# Editing a minibinder against a Hint domain-containing protein

The target is a Hint domain-containing protein from Defluviimonas.

Target sequence: MALSPQHSPFPQTTGFAPGTGIATERGEVAVEDLKANDRILTMDHGYRRLIWSGALPRPQDHRLVRVPADSLGPGLPQRPLHLGVHHRLLLSGPRVALHIGDHEALATADHLAGTGRQSSDLLHSAPLFQLLLGDHELILANGIWCESLFADANWFTNPPAALGTHLRDCLRTPHIQTARTCLSRQQTAAIMGPIRRDGGLAA

Starting binder sequence: MDDDDDDDDGEKKGLKNRVLRYQFAAYNAMLQALERELRSSGGMSSEKRRRIERLYEKYRKEYRRLRREYFR

Predicted structure:
Amino acid sequence: MALSPQHSPFPQTTGFAPGTGIATERGEVAVEDLKANDRILTMDHGYRRLIWSGALPRPQDHRLVRVPADSLGPGLPQRPLHLGVHHRLLLSGPRVALHIGDHEALATADHLAGTGRQSSDLLHSAPLFQLLLGDHELILANGIWCESLFADANWFTNPPAALGTHLRDCLRTPHIQTARTCLSRQQTAAIMGPIRRDGGLAA
Amino acid sequence: MDDDDDDDDGEKKGLKNRVLRYQFAAYNAMLQALERELRSSGGMSSEKRRRIERLYEKYRKEYRRLRREYFR
């Protein structure tokens, strides 16, 4: 089955639901409470300055993916994590390495839901928050590594109206490289299938 | 010894500790899982075995590098 075709892969279909705890220099902060210049913990570059955060308008019948607590291993995530369907989160482990030659990759939340992870639409109308940093980064959300906003060249030149002014005012050049290789739906399905069967590599 | 790890330095130490703990845990889990695959894989093709062995050596080397970096 192809990705849900009625929803665009545009950034308005990514983001964190309210209440998501983001690791910062001043501790864990709810995503809706982040402020410009907060210093966000990133896996690759230490604490980095938050350029912009905010909610994007969402279509009314927009669903979320729910990642249940402990579903990716003990404490991973520490609490249920609700993500826009196209938001990407870190998969790591030997099955990833066997498939792509690197033990870490970004998987799309909706692709993980399609492999048997539960999804939830309890937050249909809730805004989704984005974090813009100087580069595309891996950040901690409810204890698991997730992507920040990837503001590539296409986004940079053709942003949604609500974000476009902020993007060009705050980030002078587009993001060029994703923090990790991004998996297709097919790659995600291939990697996750055996793990679900035996459960041994869920961490 | 960094004795300013109360409030301010606690966040610097916390950053180093959290990322490094993830990295060590990830590499350890990788190496253990690859070893299990090699031990329990009756019927494994020669190609798959070689791929697993190459990954094991890659991550063993990276783990040792991380340890040297952390303790140096």
């Amino acid at each position: 089955m192809a990705l849900s075709p009625q929803h665009s892969p545009f950034p308005q279909t990514t983001g964190f639901a309210p209440g998501t705890g983001i690791a910062t220099e001043r501790g864990e902060v709810a995503v809706e409470d982040l402020k410009a210049n907060d210093r966000i913990l990133t896996m690759d570059h230490g604490y980095r300055r938050l350029i912009w955060s905010g909610a994007l308008p969402r279509p009314q019948d927009h669903r979320l993916v729910r990642v249940p607590a402990d579903s990716l291993g003990p404490g991973l995530p520490q609490r249920p994590l609700h993500l826009g369907v196209h938001h990407r989160l870190l998969l790591s482990g030997p099955r990833v390495a066997l498939h792509i030659g690197d033990h870490e990759a970004l998987a799309t939340a909706d692709h993980l839901a399609g492999t048997g992870r539960q999804s939830s639409d309890l937050l249909h109308s809730a805004p989704l928050f984005q974090l813009l940093l100087g580069d595309h980064e891996l950040i901690l959300a409810n204890g698991i590594w997730c992507e920040s906003l990837f503001a590539d060249a296409n986004w940079f030149t053709n942003p949604p109206a609500a974000l476009g002014t902020h993007l060009r005012d705050c980030l002078r050049t587009p993001h060029i490289q994703t923090a990790r290789t991004c998996l297709s739906r097919q790659q995600t399905a291939a990697i996750m299938g055996p793990i679900r069967r035996d459960g041994g590599l869920a961490a | 010894m960094d004795d300013d790890d109360d409030d301010d330095d606690g966040e610097k130490k916390g950053l180093k500790n959290r990322v490094l703990r993830y990295q060590f845990a990830a590499y350890n889990a990788m190496l253990q899982a690859l070893e299990r695959e090699l031990r329990s894989s009756g019927g494994m093709s020669s190609e798959k075995r070689r791929r697993i062995e190459r990954l094991y050596e890659k991550y063993r080397k990276e783990y040792r590098r991380l340890r040297r970096e952390y303790f140096r």

All structures and binding outcomes here are computed predictions, not laboratory measurements.

## Step 1: Y22H+Y27L

On the binder's first helix, Tyr22 lies against target Met43, Glu104 and Trp145 and hydrogen-bonds to Glu104, while binder Tyr27 rests on target His103. Following Y22H+Y27L, the binder is predicted to bind far more weakly than the starting design. No reliable pose emerges. Both replacements are smaller, so lost aromatic surface is a plausible cause.

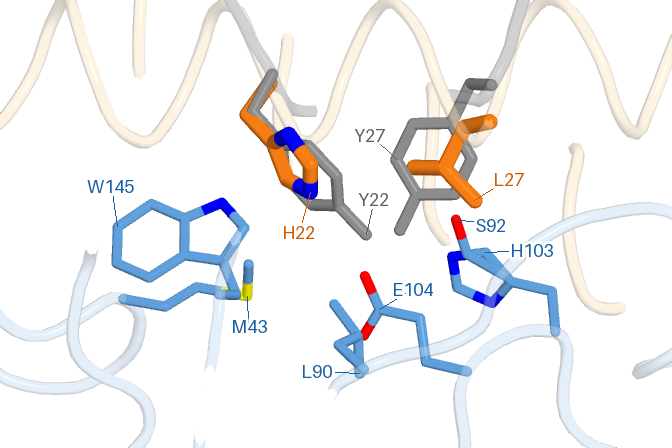
Y22H+Y27L near target Met43, His103, Glu104 and Trp145, with old side chains gray, new ones orange and target residues blue. Each close-up shows one of several predicted models, with close polar atoms joined by dashes; a bond that most other predictions lack is treated as absent in the text.

## Step 2: E11K+Y59V

Binder Glu11 sits near the like-charged target Glu25. Tyr59, on the binder's second helix, touches target His103 and hydrogen-bonds to its backbone and side chain. The predicted outcome is a loss of affinity relative to the start. The new contacts are uncertain, but losing the tyrosine ring may outweigh any relief of charge repulsion.

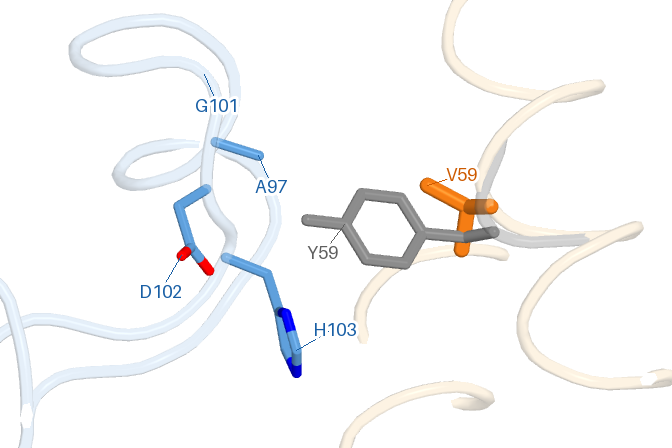
Y59V, overlaid on the earlier pose, near target Ala97 and His103.

## Step 3: E11R+E37D+I52V

Besides Glu11, this step changes binder Glu37, which has no stable contact, and Ile52, which grazes target Leu98. With these edits, the modelled hold on the target loosens, and the binder's placement is unclear. A positive charge near target Glu25 looks sensible, yet neither variant carrying one improves on the start, though companion edits could mask a benefit.

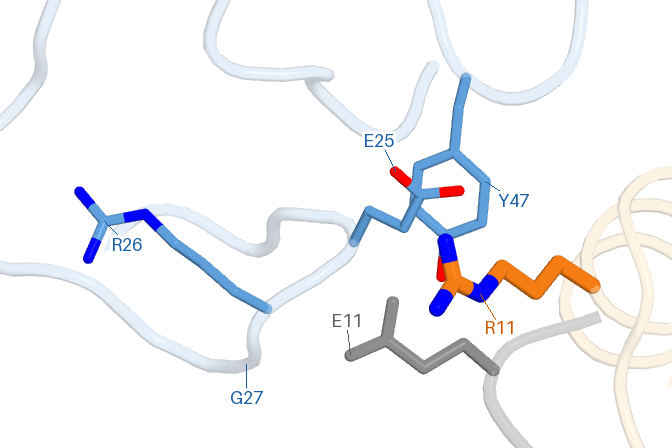
E11R, overlaid on the earlier pose, near target Glu25 and Arg26.

## Step 4: L15E+E37V

Binder Leu15 nestles against target Leu41, Gly46 and Tyr47, whereas binder Glu37 has no steady partner. This variant is expected to bind less tightly than the start, still the best design so far. Its pose is unresolved, but a carboxylate probably pays to shed water on this largely nonpolar patch.

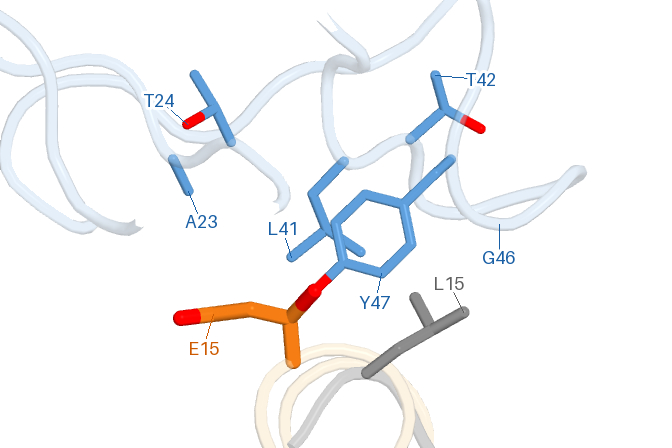
L15E near target Leu41, Gly46 and Tyr47.

## Step 5: D7W+M30V+M44L

Met30, on the binder's first helix, contacts target Gly93, Pro94 and His103. Asp7 and Met44 lie in binder loops and make no lasting contact. The computed consequence is greatly strengthened binding, and all three edits carry forward.

Val30 keeps the same partners, and neither new loop residue engages the target. Binder Ala33 gains target Leu201, while binder Leu55 trades target Ala97 for Gly101. Compact valine may let the helices settle closer, but no single edit can be credited.

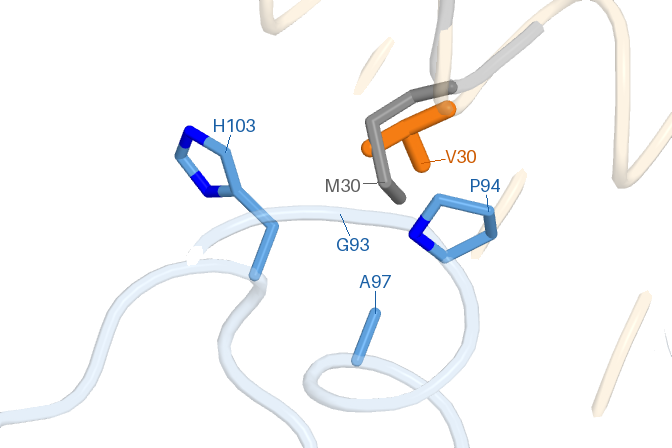
M30V near target Gly93, Pro94 and His103.

## Step 6: R18N+V19I+A29S

Consider three positions on the binder's first helix: Arg18 touches target Leu140, Val19 meets target Met43 and Trp145, and Ala29 brushes target Pro94. Editing them badly hurts predicted binding compared with the step 5 design. No dependable pose results. Isoleucine might crowd a site sized for valine, or asparagine might lack the necessary reach.

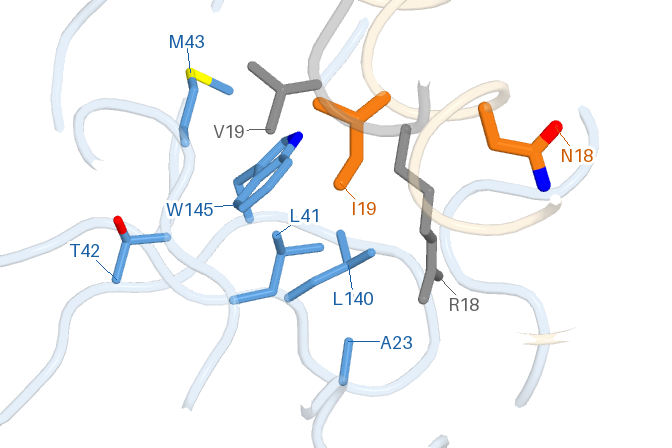
R18N+V19I near target Met43, Leu140 and Trp145.

## Step 7: L15F+V30M+L44M

This step enlarges binder Leu15, beside target Leu41 and Tyr47, and returns Val30, beside target Pro94, and the loop's Leu44 to methionine. Following these edits, the binder is predicted to bind much more weakly, with no settled pose. Trp7 remains, so it cannot secure the earlier gain in this setting. The result fits a useful Val30, but phenylalanine's bulk could also explain it.

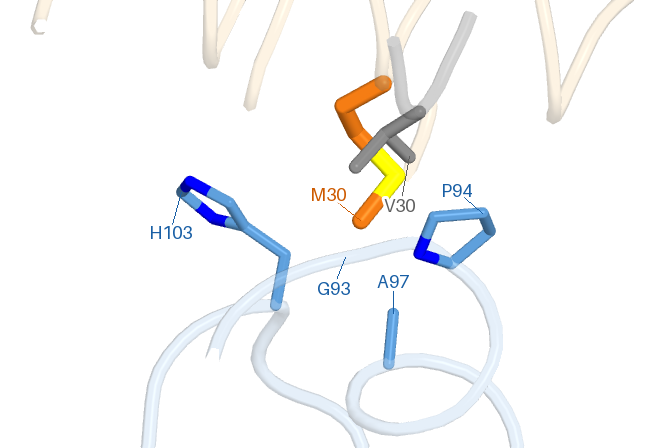
V30M near target Gly93, Pro94 and His103.

## Step 8: Y22H+A26M+V30T

Binder Tyr22 now contacts target Met43, Leu90, Glu104 and Trp145 and hydrogen-bonds to Ser92 and Glu104. Binder Ala26 skims target His103, which Val30 also touches. The predicted outcome is a large loss of affinity. With no trustworthy pose, the causes are guesses: histidine may underfill the tyrosine's site, methionine may crowd His103, and threonine may bury a hydroxyl.

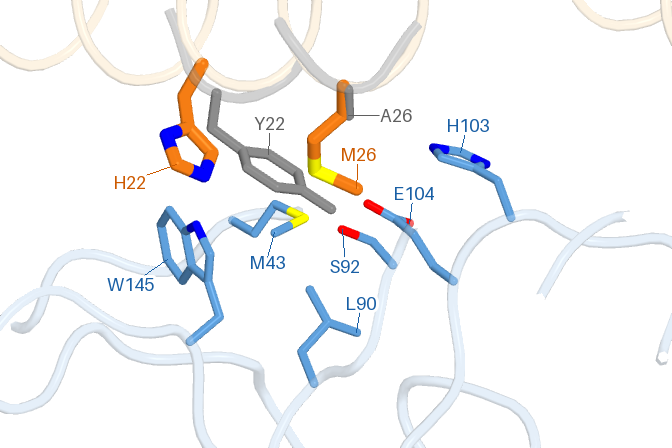
Y22H+A26M, overlaid on the earlier pose, near target Met43, Ser92, His103 and Trp145.

## Step 9: R18L+R51E+Y59Q

Binder Arg18 leans on target Leu140. On the binder's second helix, Arg51 hydrogen-bonds to the backbone of target Leu98, and Tyr59 engages target Ala97 and His103. With these edits, the modelled hold loosens sharply and the pose becomes uncertain. Glutamate cannot donate arginine's hydrogen bond and glutamine offers no ring, and either loss could contribute.

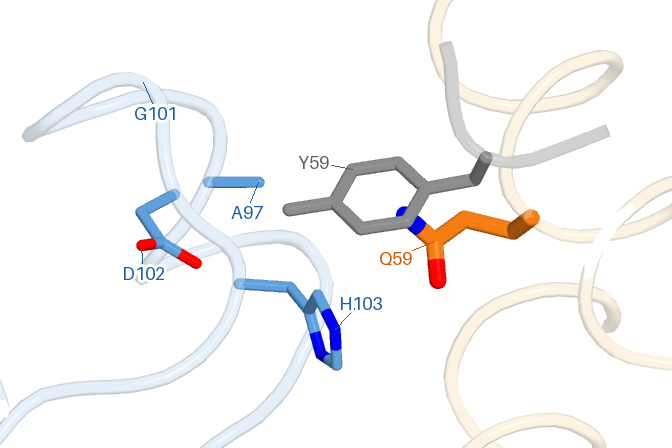
Y59Q near target Ala97, Asp102 and His103.

## Step 10: Q23H+A26G

Binder Gln23 and Ala26 only brush target Met43 and His103, respectively. This variant is expected to bind less tightly than the best design so far.

The new His23 settles against target Met43 and binder Ile52 against target Leu98, but Gly26 has no steady contact. Binder Val19 loses target Met43, and binder Tyr22 no longer packs against target Glu104. Histidine may gain its contact at a neighbor's expense, and flexible glycine may destabilize the helix.

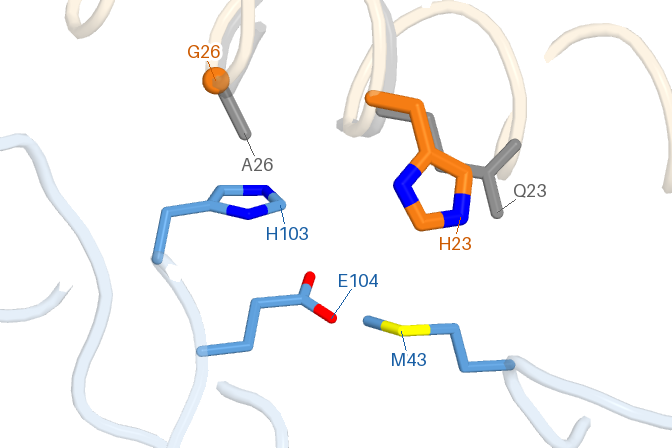
Q23H+A26G near target Met43, His103 and Glu104.

## Step 11: L15W+E37I

Binder Leu15 still covers target Leu41, Gly46 and Tyr47, and binder Glu37 now lies against target Leu201. The computed consequence is severely weakened binding, without a clear pose. Tryptophan, like phenylalanine, may be too bulky here, although replacing Glu37 could matter too.

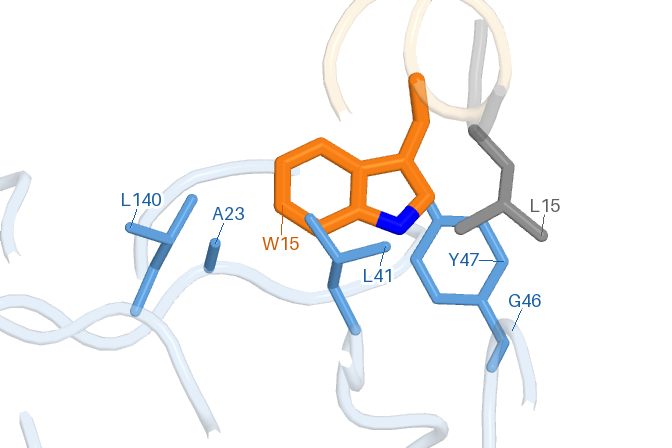
L15W, overlaid on the earlier pose, near target Leu41 and Tyr47.

## Step 12: Y22F+K48Y

Let's turn to binder Tyr22, whose hydroxyl bonds to target Ser92 and Glu104, and binder Lys48, which grazes target Ala202 and Ala203. Y22F+K48Y greatly hurts predicted binding.

Phe22 keeps target Met43, Leu90 and Trp145 but loses the hydrogen bonds. The pose shifts, and Tyr48 meets target Leu201 while binder Ala33 and Glu37 leave it. Either the missing hydroxyl or competition from the new ring could be responsible.

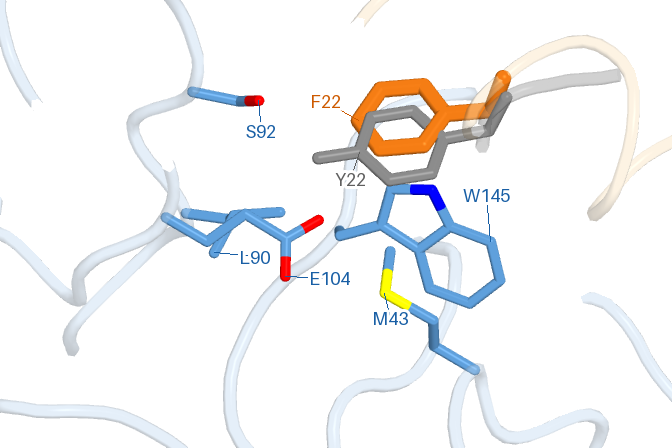
Y22F near target Met43, Ser92, Glu104 and Trp145.

## Step 13: A29E+Y59F

Binder Ala29 scarcely reaches target Pro94. Binder Tyr59 rests on target Ala97 and His103 and hydrogen-bonds to the latter. Following A29E+Y59F, the binder is predicted to bind more strongly, and both edits carry forward.

Glu29 now lies against Pro94. Phe59 gives up the hydrogen bonds but contacts target Ala97, Asp102 and His103. Binder Lys58 gains a salt bridge to target Asp102, while binder Tyr22 stops packing against target Glu104. The ring at position 59 therefore seems to matter more than its hydroxyl, which fits the losses with valine and glutamine. Either edit could supply the gain.

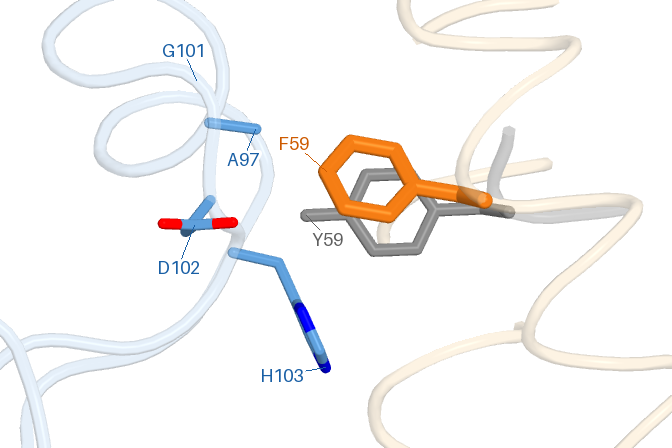
Y59F near target Ala97, Asp102 and His103.

## Step 14: K48H+L55I

On the binder's second helix, Lys48 skims target Ala203, and Leu55 fits against target Leu98 and Gly101. The predicted outcome is a large loss of affinity relative to the step 13 design. The contacts are unresolved, but isoleucine branches closer to the backbone and may fit poorly where leucine sits. Histidine's share is unknown.

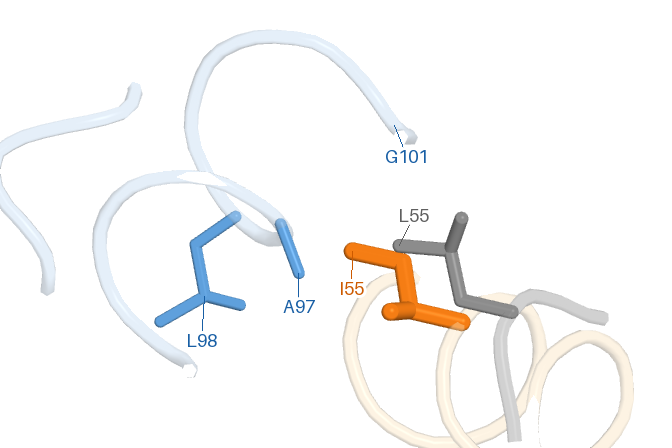
L55I near target Ala97, Leu98 and Gly101.

## Step 15: R18Q+Y27W+E29K

In the binder, Arg18 now only grazes target Ala23 and Leu140, Tyr27 touches target His103, and Glu29 touches target Pro94. With these edits, the modelled hold loosens greatly, and no convincing pose remains. Tryptophan's bulk or the charge reversal might be at fault, but the contacts cannot tell us.

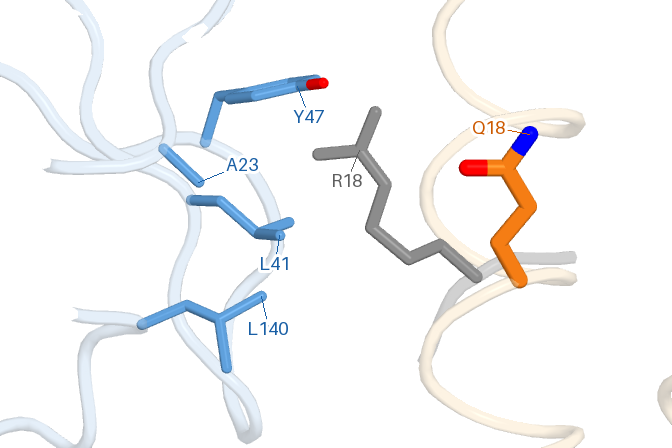
R18Q, overlaid on the earlier pose, near target Ala23 and Leu140.

## Step 16: L15N+A33P+R51K

In the binder, Leu15 contacts target Leu41 and Tyr47, Ala33 meets target Pro94, and Arg51 lies along target Leu98 and bonds to its backbone. This variant is expected to bind far less tightly than the best design so far, and its placement is uncertain. Proline probably disrupts the first helix, asparagine gives up nonpolar surface, and lysine may not match arginine's reach.

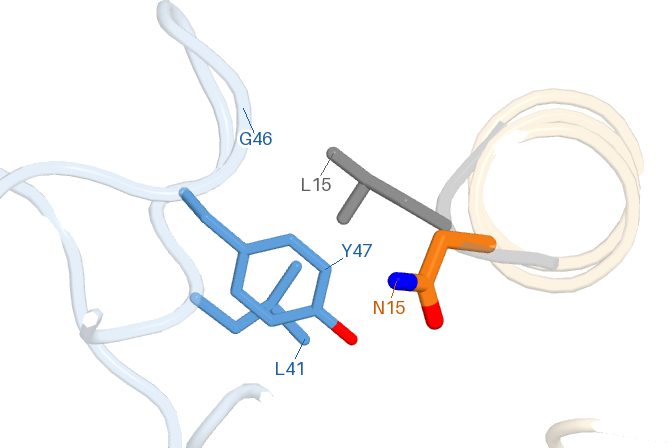
L15N, overlaid on the earlier pose, near target Leu41, Gly46 and Tyr47.

## Step 17: Y27F+R49Y

Binder Tyr27 rests on target His103, while Arg49, on the binder's second helix, has no stable target contact. The computed consequence is much weaker binding, with no reliable pose. The contacts do not explain this, since Tyr27 shows no hydrogen bond to the target for phenylalanine to lose.

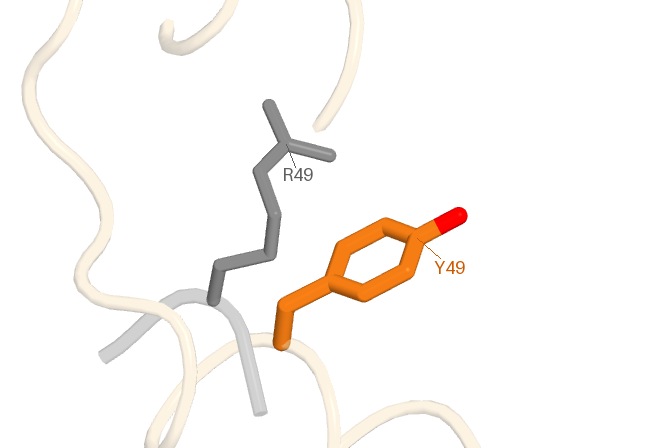
R49Y, overlaid on the earlier pose, with no target residue near enough to draw.

## The final design

The best design overall comes from step 13. It carries D7W+A29E+M30V+M44L+Y59F and is predicted to bind far more strongly than the start, with a confidently modelled interface.

Final binder sequence: MDDDDDWDDGEKKGLKNRVLRYQFAAYNEVLQALERELRSSGGLSSEKRRRIERLYEKFRKEYRRLRREYFR

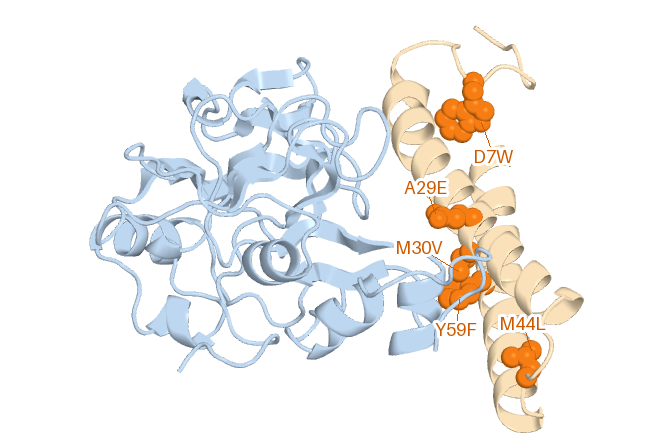
The final complex, with the target pale blue, the binder pale orange and side chains that differ from the start as orange spheres.

## What this target wants from a binder

Because every step combines edits, these preferences are inferences. On the binder's first helix, the predictions favor medium or small aliphatic residues, Leu15 and Val19, over the patch formed by target Leu41, Met43, Tyr47 and Trp145. They favor Tyr22, with its ring on target Met43, Leu90 and Trp145 and its hydroxyl on Ser92, and Tyr27 against target His103. Compact Val30 and Ala33, with the longer Glu29, surround target Pro94, and binder Glu37 reaches target Leu201.

On the second helix, the predictions favor Arg51 and Leu55 against target Leu98, a positive Lys58 beside target Asp102, and an aromatic ring at position 59, which needs no hydroxyl.

The predictions disfavor variants with polar or bulky residues at binder position 15, replacements for Tyr22 or Tyr27, isoleucine at 55, no ring at 59, or new glycine or proline within the first helix.